Scientist: How does the starting design, an 89-residue minibinder, sit on serine acetyltransferase from Bacteroides caccae?

Target: MKLNIDIPLNVCGYGLRIRHLSGGGGILLNARKIGNYCSFNSGVLLGNKDDNSKKPILGERVSFGPSAKAFGDIVIEDDVFVAPGAIVTKSVSKSQIVGGIPAKLLKNK

Starting design: GNAGGPVFSGGLSDEDAKDVIDALKIAIKMIKKFSKEERRMEYKEVRSIIKAFMKKIKESTEESKKRKKELKKLLKEVTELFDEAEKEQ

The predicted pose of the binder on its target:
Amino acid sequence: MKLNIDIPLNVCGYGLRIRHLSGGGGILLNARKIGNYCSFNSGVLLGNKDDNSKKPILGERVSFGPSAKAFGDIVIEDDVFVAPGAIVTKSVSKSQIVGGIPAKLLKNK
Amino acid sequence: GNAGGPVFSGGLSDEDAKDVIDALKIAIKMIKKFSKEERRMEYKEVRSIIKAFMKKIKESTEESKKRKKELKKLLKEVTELFDEAEKEQ
């Protein structure tokens, strides 16, 4: 099986973790910045919103569950967890757990 | 005033629906970069998401009718992309 992994290492901090590629989904992290110790499962997509937006900015220790996605000119702050399958379209404050489509606050850590 | 207000039950707004549709369009473009087998799996997932999200939209306002029409168009597009990826096996 051929896996597509596109990670912009020049904007990614150290300690990056990629988890569970056996799920077969690709990983495309088209972000402006990814902080240290971020974690991404298979099927995660980060990208800009259509033809006019800046890329997502991720803080430190941000974790994306399987198939979670985030798009647009948004900031996902430190210690956020994005639940499996969530689609994030708005900025997320630090230490929040978000989920659903569109992603909404589930819990503050 | 509720310009872009609730288009369905569950607290979802017209802005929420627009944002999800825009996100799905972006995801479809990005999936084109995947290998054929991965594209098939990912387009199947996107198709399922669109179908489920369409069920959340009541056609009670002109805004909600517009969003559901957009989702139907997107569903047709992703179904064609899925079929193309499947035929190449």

Colleague: The structures and binding outcomes here are all computer predictions, with nothing measured. The binder's first helix lies across the target's strands and loops: Val20 against the target's Ile101 and Pro102, Ala23 and Ile26 against its Phe71, and Met30 and the loop residue Phe34 against its Leu28 and Leu45. The binder's Asp16 and Asp19 pair with target lysines, and its second helix also reaches the target's Ile101.

Scientist: What happens with lysine 29 to arginine in the binder?

Colleague: It is expected to enhance affinity, so this mutant becomes the template. Lys29 has no lasting contact, while the longer arginine brushes the target's Asn48. The binder's Asp22 also gains a salt bridge to the target's Lys49, which may matter more.

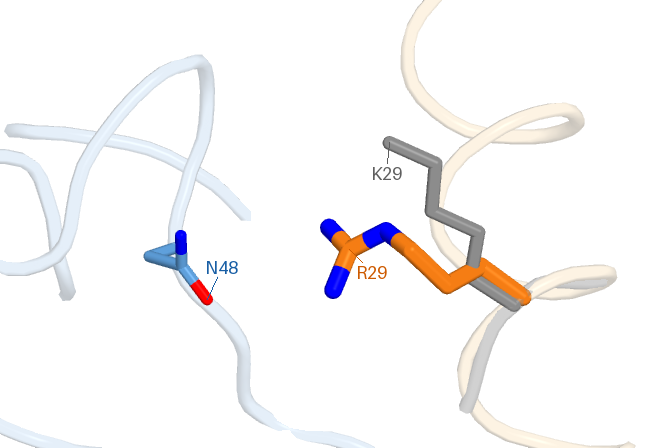
Lysine 29 to arginine near Asn48, with the old side chain gray, the new one orange and target residues blue. The close-ups each come from a single predicted structure, whose polar contacts are dashed; the discussion ignores those that don't recur across predictions.

Scientist: And glutamate 42 to aspartate?

Colleague: Predicted affinity is about the same, and the template stays. Glutamate in this second-helix position grazes the target's glycine-rich loop. Aspartate rests on that loop's Gly25 and hydrogen-bonds to the Gly26 backbone, without evident benefit.

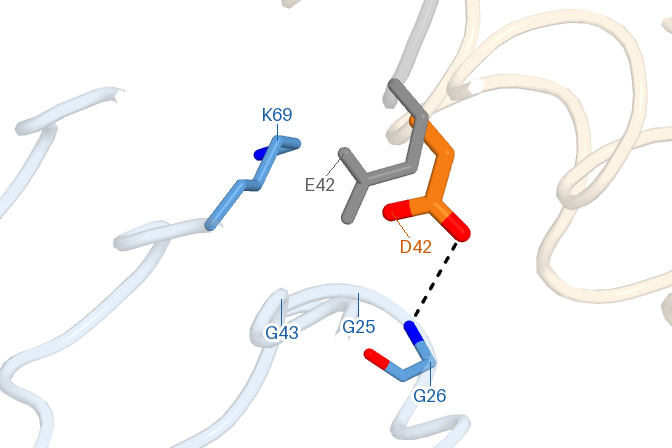
Glutamate 42 to aspartate, with the target's Gly25, Gly26, Gly43 and Lys69.

Scientist: What about aspartate 19 to glycine, valine 20 to isoleucine, isoleucine 31 to leucine and phenylalanine 34 to leucine together?

Colleague: That is a predicted loss. Gly19 gives up a salt bridge, here to the target's Lys90, and Ile20 keeps valine's contacts. Leu31 settles against the target's Leu45, but Leu34 no longer reaches it. No single substitution can be blamed.

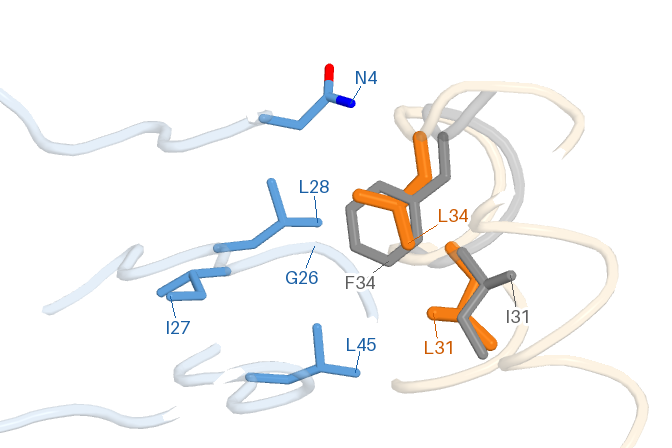
Phenylalanine 34 to leucine and isoleucine 31 to leucine, with the target's Asn4, Gly26, Leu28 and Leu45.

Scientist: Glutamate 45 to serine?

Colleague: The model finds it about as likely to bind, so the template stands. Serine loses glutamate's hydrogen bond to the target's Ser67 and salt bridge to its Lys69, suggesting that both are dispensable.

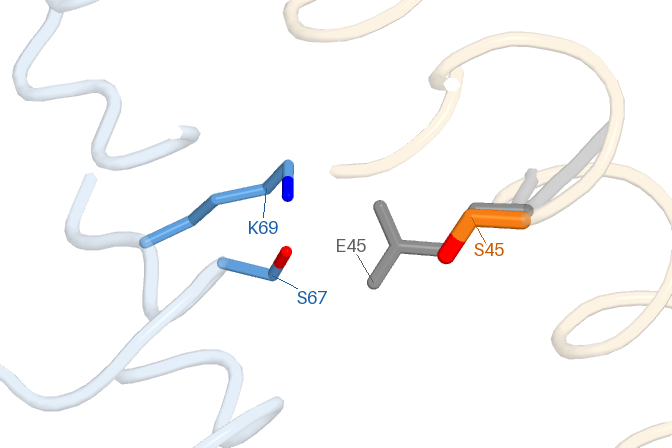
Glutamate 45 to serine, with the target's Ser67 and Lys69.

Scientist: Further along the second helix, isoleucine 49 to aspartate?

Colleague: This mutant is more likely to bind, by the model, and becomes the template. Both side chains lie against the target's Ile101, so direct contacts don't explain the gain. An acid may suit a site within reach of the target's Lys69.

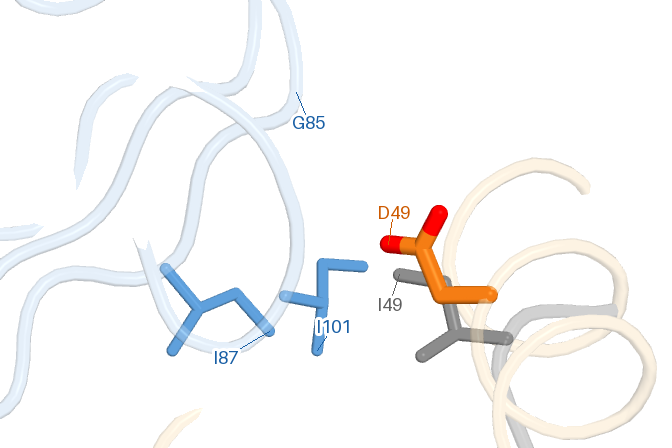
Isoleucine 49 to aspartate, with the target's Gly85, Ile87 and Ile101.

Scientist: Phenylalanine 8 to leucine?

Colleague: No real change is predicted, and it is not carried forward. Neither side chain in this binder loop holds a contact with the target.

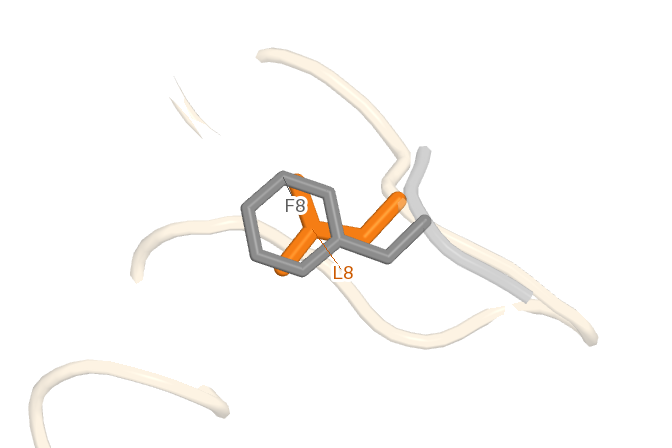
Phenylalanine 8 to leucine, with no target residue close enough to draw.

Scientist: How about combining alanine 27 to methionine, glutamate 37 to lysine, glutamate 38 to glycine and glutamate 42 to aspartate?

Colleague: The combination is expected to reduce affinity sharply. The pose shifts, Gly38 loses glutamate's hydrogen bonds to the target's Asn4, and Asp42 only skims the glycine-rich loop. Met27 keeps alanine's partners, and position 37 has none either way. The binder's Asp19 and Asp22 both lose their salt bridges to the target's Lys49.

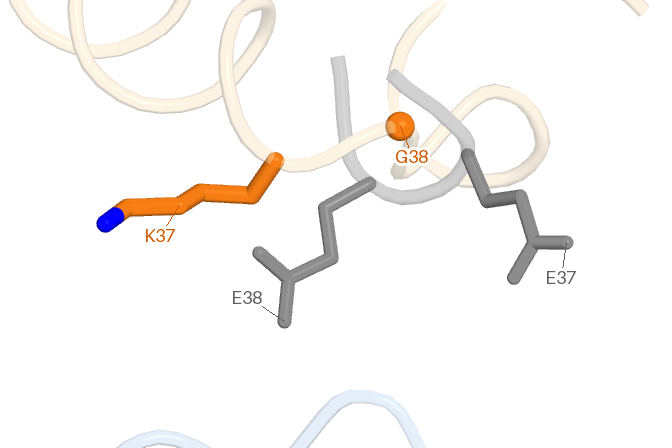
Glutamate 38 to glycine and glutamate 37 to lysine, with the old binder laid onto the new pose and no target residue close enough to draw.

Scientist: And glutamate 38 to glycine alone?

Colleague: A predicted loss, though a smaller one. The hydrogen bonds to the target's Asn4 disappear, and the binder's Glu42 lets go of the target's Gly25. Glycine may leave the loop between the helices too loose.

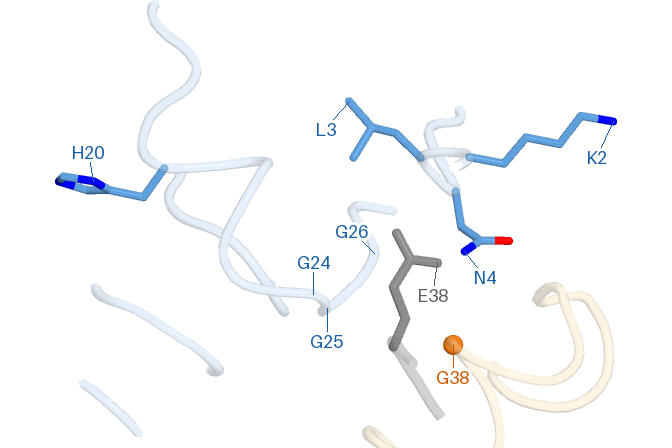
Glutamate 38 to glycine, with target residues including Asn4, Gly24 and Gly25.

Scientist: Alanine 27 to methionine alone?

Colleague: It is less likely to bind, by the model. Methionine keeps alanine's contacts with the target's Lys69 and Phe71 and adds its Ile87, but the binder's Glu38 loses a hydrogen bond to the target's Asn4. Extra bulk under the first helix may disturb the fit further along.

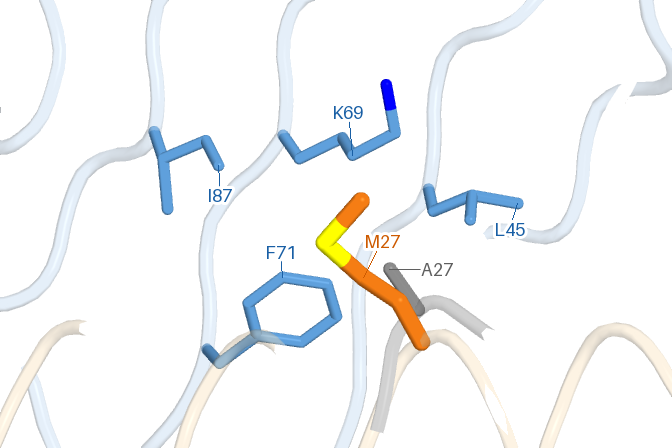
Alanine 27 to methionine, with the target's Leu45, Lys69, Phe71 and Ile87.

Scientist: Alanine 17 to methionine?

Colleague: Expected affinity hardly moves, and the template is retained. Although in the first helix, neither residue engages the target.

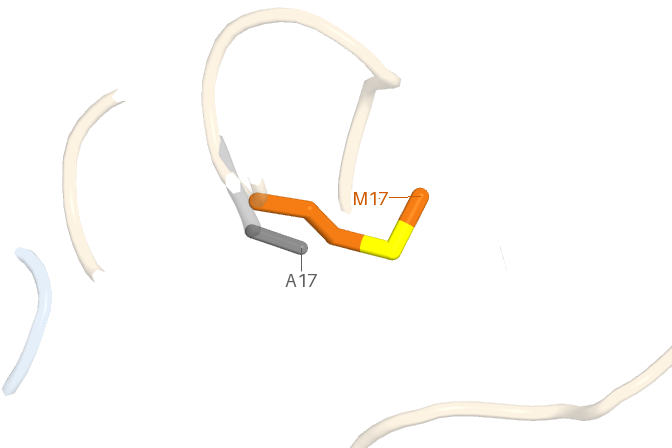
Alanine 17 to methionine, with no target residue close enough to draw.

Scientist: Alanine 27 to tyrosine?

Colleague: That is expected to reduce affinity. The ring adds a contact with the target's Leu45, but the binder's Asp19 loses its salt bridge, and its Glu38 again loses a hydrogen bond. As with methionine, the site seems to prefer something small.

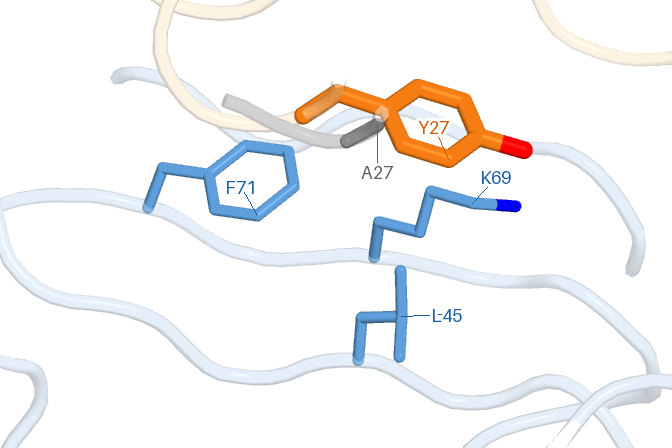
Alanine 27 to tyrosine, with the target's Leu45, Lys69 and Phe71.

Scientist: What of leucine 12 to proline, valine 20 to glutamate, alanine 23 to leucine and methionine 41 to alanine?

Colleague: A large predicted loss, with no reliable placement of the binder to inspect. In the template, Leu12 and Val20 cover the target's Pro102, Ala23 meets its Phe71, and Met41 its Gly23. Charge on a nonpolar patch or crowding at the target's Phe71 could contribute.

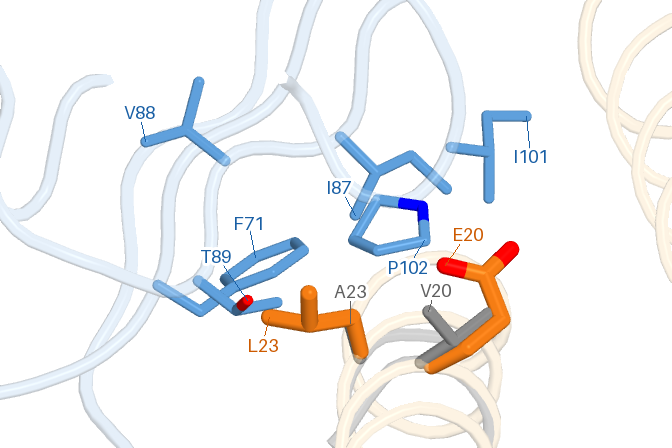
Alanine 23 to leucine and valine 20 to glutamate, laid onto the earlier pose near the target's Phe71, Ile101 and Pro102.

Scientist: Phenylalanine 34 to alanine?

Colleague: This mutant is far less likely to bind, by the model. The ring covers the target's Gly26, Leu28 and Leu45, whereas alanine reaches neither leucine. Losing that hydrophobic cover is probably costly in this template.

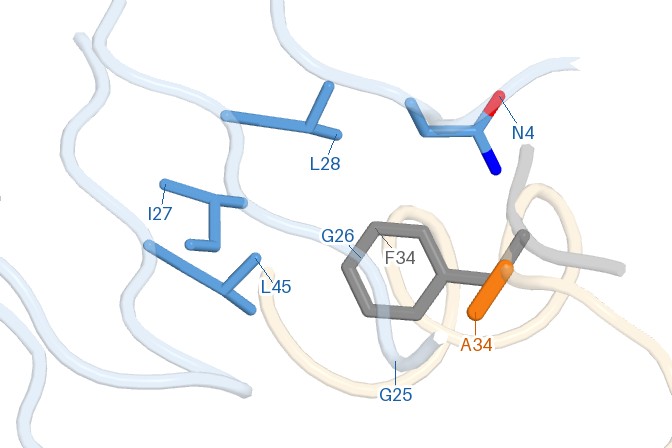
Phenylalanine 34 to alanine, with target residues including Gly26, Leu28 and Leu45.

Scientist: Aspartate 16 to glutamate, leucine 24 to arginine, phenylalanine 34 to leucine and lysine 56 to proline?

Colleague: Together they are expected to reduce affinity greatly, and the model cannot place the binder with confidence. They alter Asp16, which pairs with the target's Lys90 and Lys104, Leu24 beside its Ile87, the ring over its leucines, and Lys56, which bonds to its Ile101 backbone. Proline could also break the second helix, but the causes can't be separated.

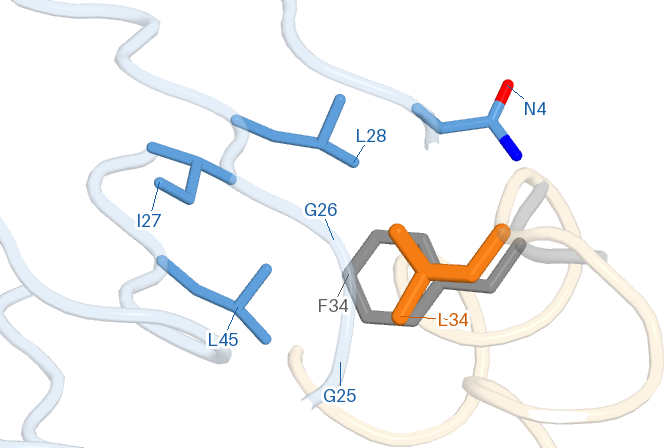
Phenylalanine 34 to leucine, laid onto the earlier pose near the target's Gly26, Leu28 and Leu45.

Scientist: Leucine 12 to methionine, phenylalanine 34 to alanine, glutamate 38 to lysine and lysine 56 to glutamine?

Colleague: Predicted binding is roughly unchanged, so the template remains. Met12 and Gln56 preserve the old contacts, while Ala34 leaves the target's leucines and Lys38 loses the bonds to its Asn4. The binder's Glu42 now bonds to the target's Asn4 and Gly26, and its Met30 reaches the target's Leu46. These may compensate, so the need for Phe34 depends on context.

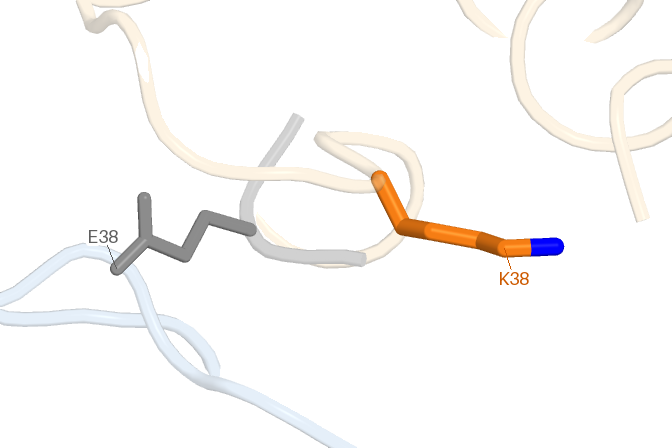
Glutamate 38 to lysine, with the old binder laid onto the new pose and no target residue close enough to draw.

Scientist: Aspartate 49 to leucine?

Colleague: The predicted loss is large. Leucine still touches the target's Ile101, but the binder's Glu38 and Glu42 lose hydrogen bonds to the target. Since isoleucine also trails aspartate, a small acid seems to suit this site better than a branched hydrocarbon.

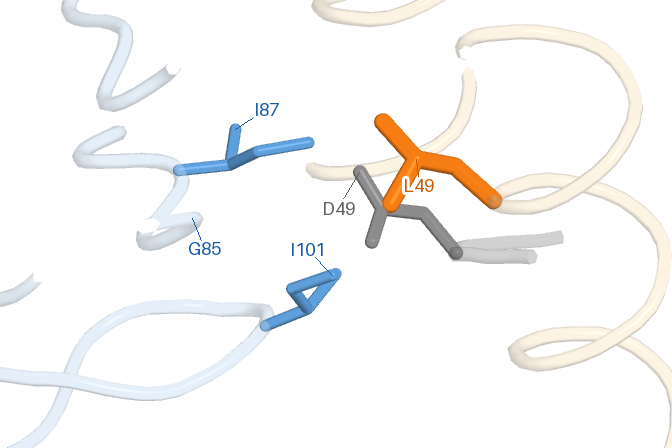
Aspartate 49 to leucine, with the target's Gly85, Ile87 and Ile101.

Scientist: Phenylalanine 8 to leucine, serine 9 to aspartate, methionine 41 to valine and glutamate 42 to aspartate?

Colleague: This is a predicted gain, and the mutant becomes the template. Positions 8 and 9 remain without steady partners. Val41 meets the target's Gly24 instead of Gly23, and Asp42 bonds to the backbone of its Gly26 instead of Gly25. The binder's Ser35 and Glu38 now hold the target's Asn4 through backbone hydrogen bonds. Leu8 and Asp42 are each neutral alone in earlier mutants, so the credit stays with the combination.

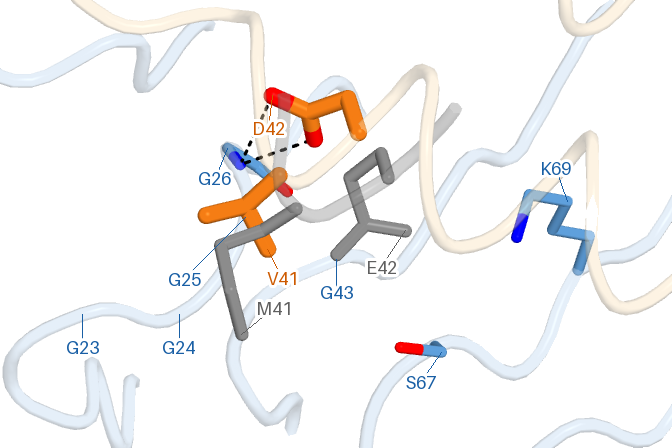
Glutamate 42 to aspartate and methionine 41 to valine, with target residues including Gly23 to Gly26.

Scientist: Which design comes out best?

Colleague: That one, carrying Leu8, Asp9, Arg29, Val41, Asp42 and Asp49. By the model, it is far more likely to bind than the start, and its interface is confidently predicted.

Final design: GNAGGPVLDGGLSDEDAKDVIDALKIAIRMIKKFSKEERRVDYKEVRSDIKAFMKKIKESTEESKKRKKELKKLLKEVTELFDEAEKEQ

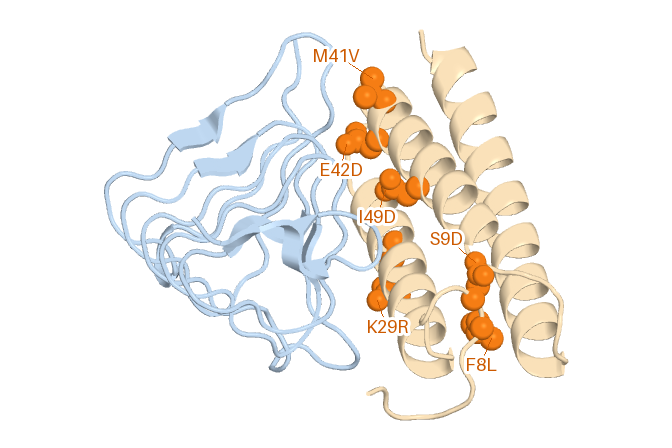
The whole final complex, with the target pale blue, the binder pale orange and side chains that differ from the start as orange spheres.

Scientist: So what does this target want from a binder?

Colleague: The predictions favor hydrophobic cover with acids around it. The binder's Val20, Ile26, Met30 and Phe34 cover the target's surface from Pro102 through Phe71 to Leu28 and Leu45. The binder's Asp16, Asp19 and Asp22 pair with the target's Lys90, Lys104 and Lys49, and in the best design Asp49 pairs with its Lys69. Hydrogen bonds to the target's Asn4 and glycine-rich loop hold the end near the binder's Phe34. The predictions argue against bulk at binder position 27, glycine at 38, a branched hydrophobic residue at 49, and removing the ring at 34 without compensating changes.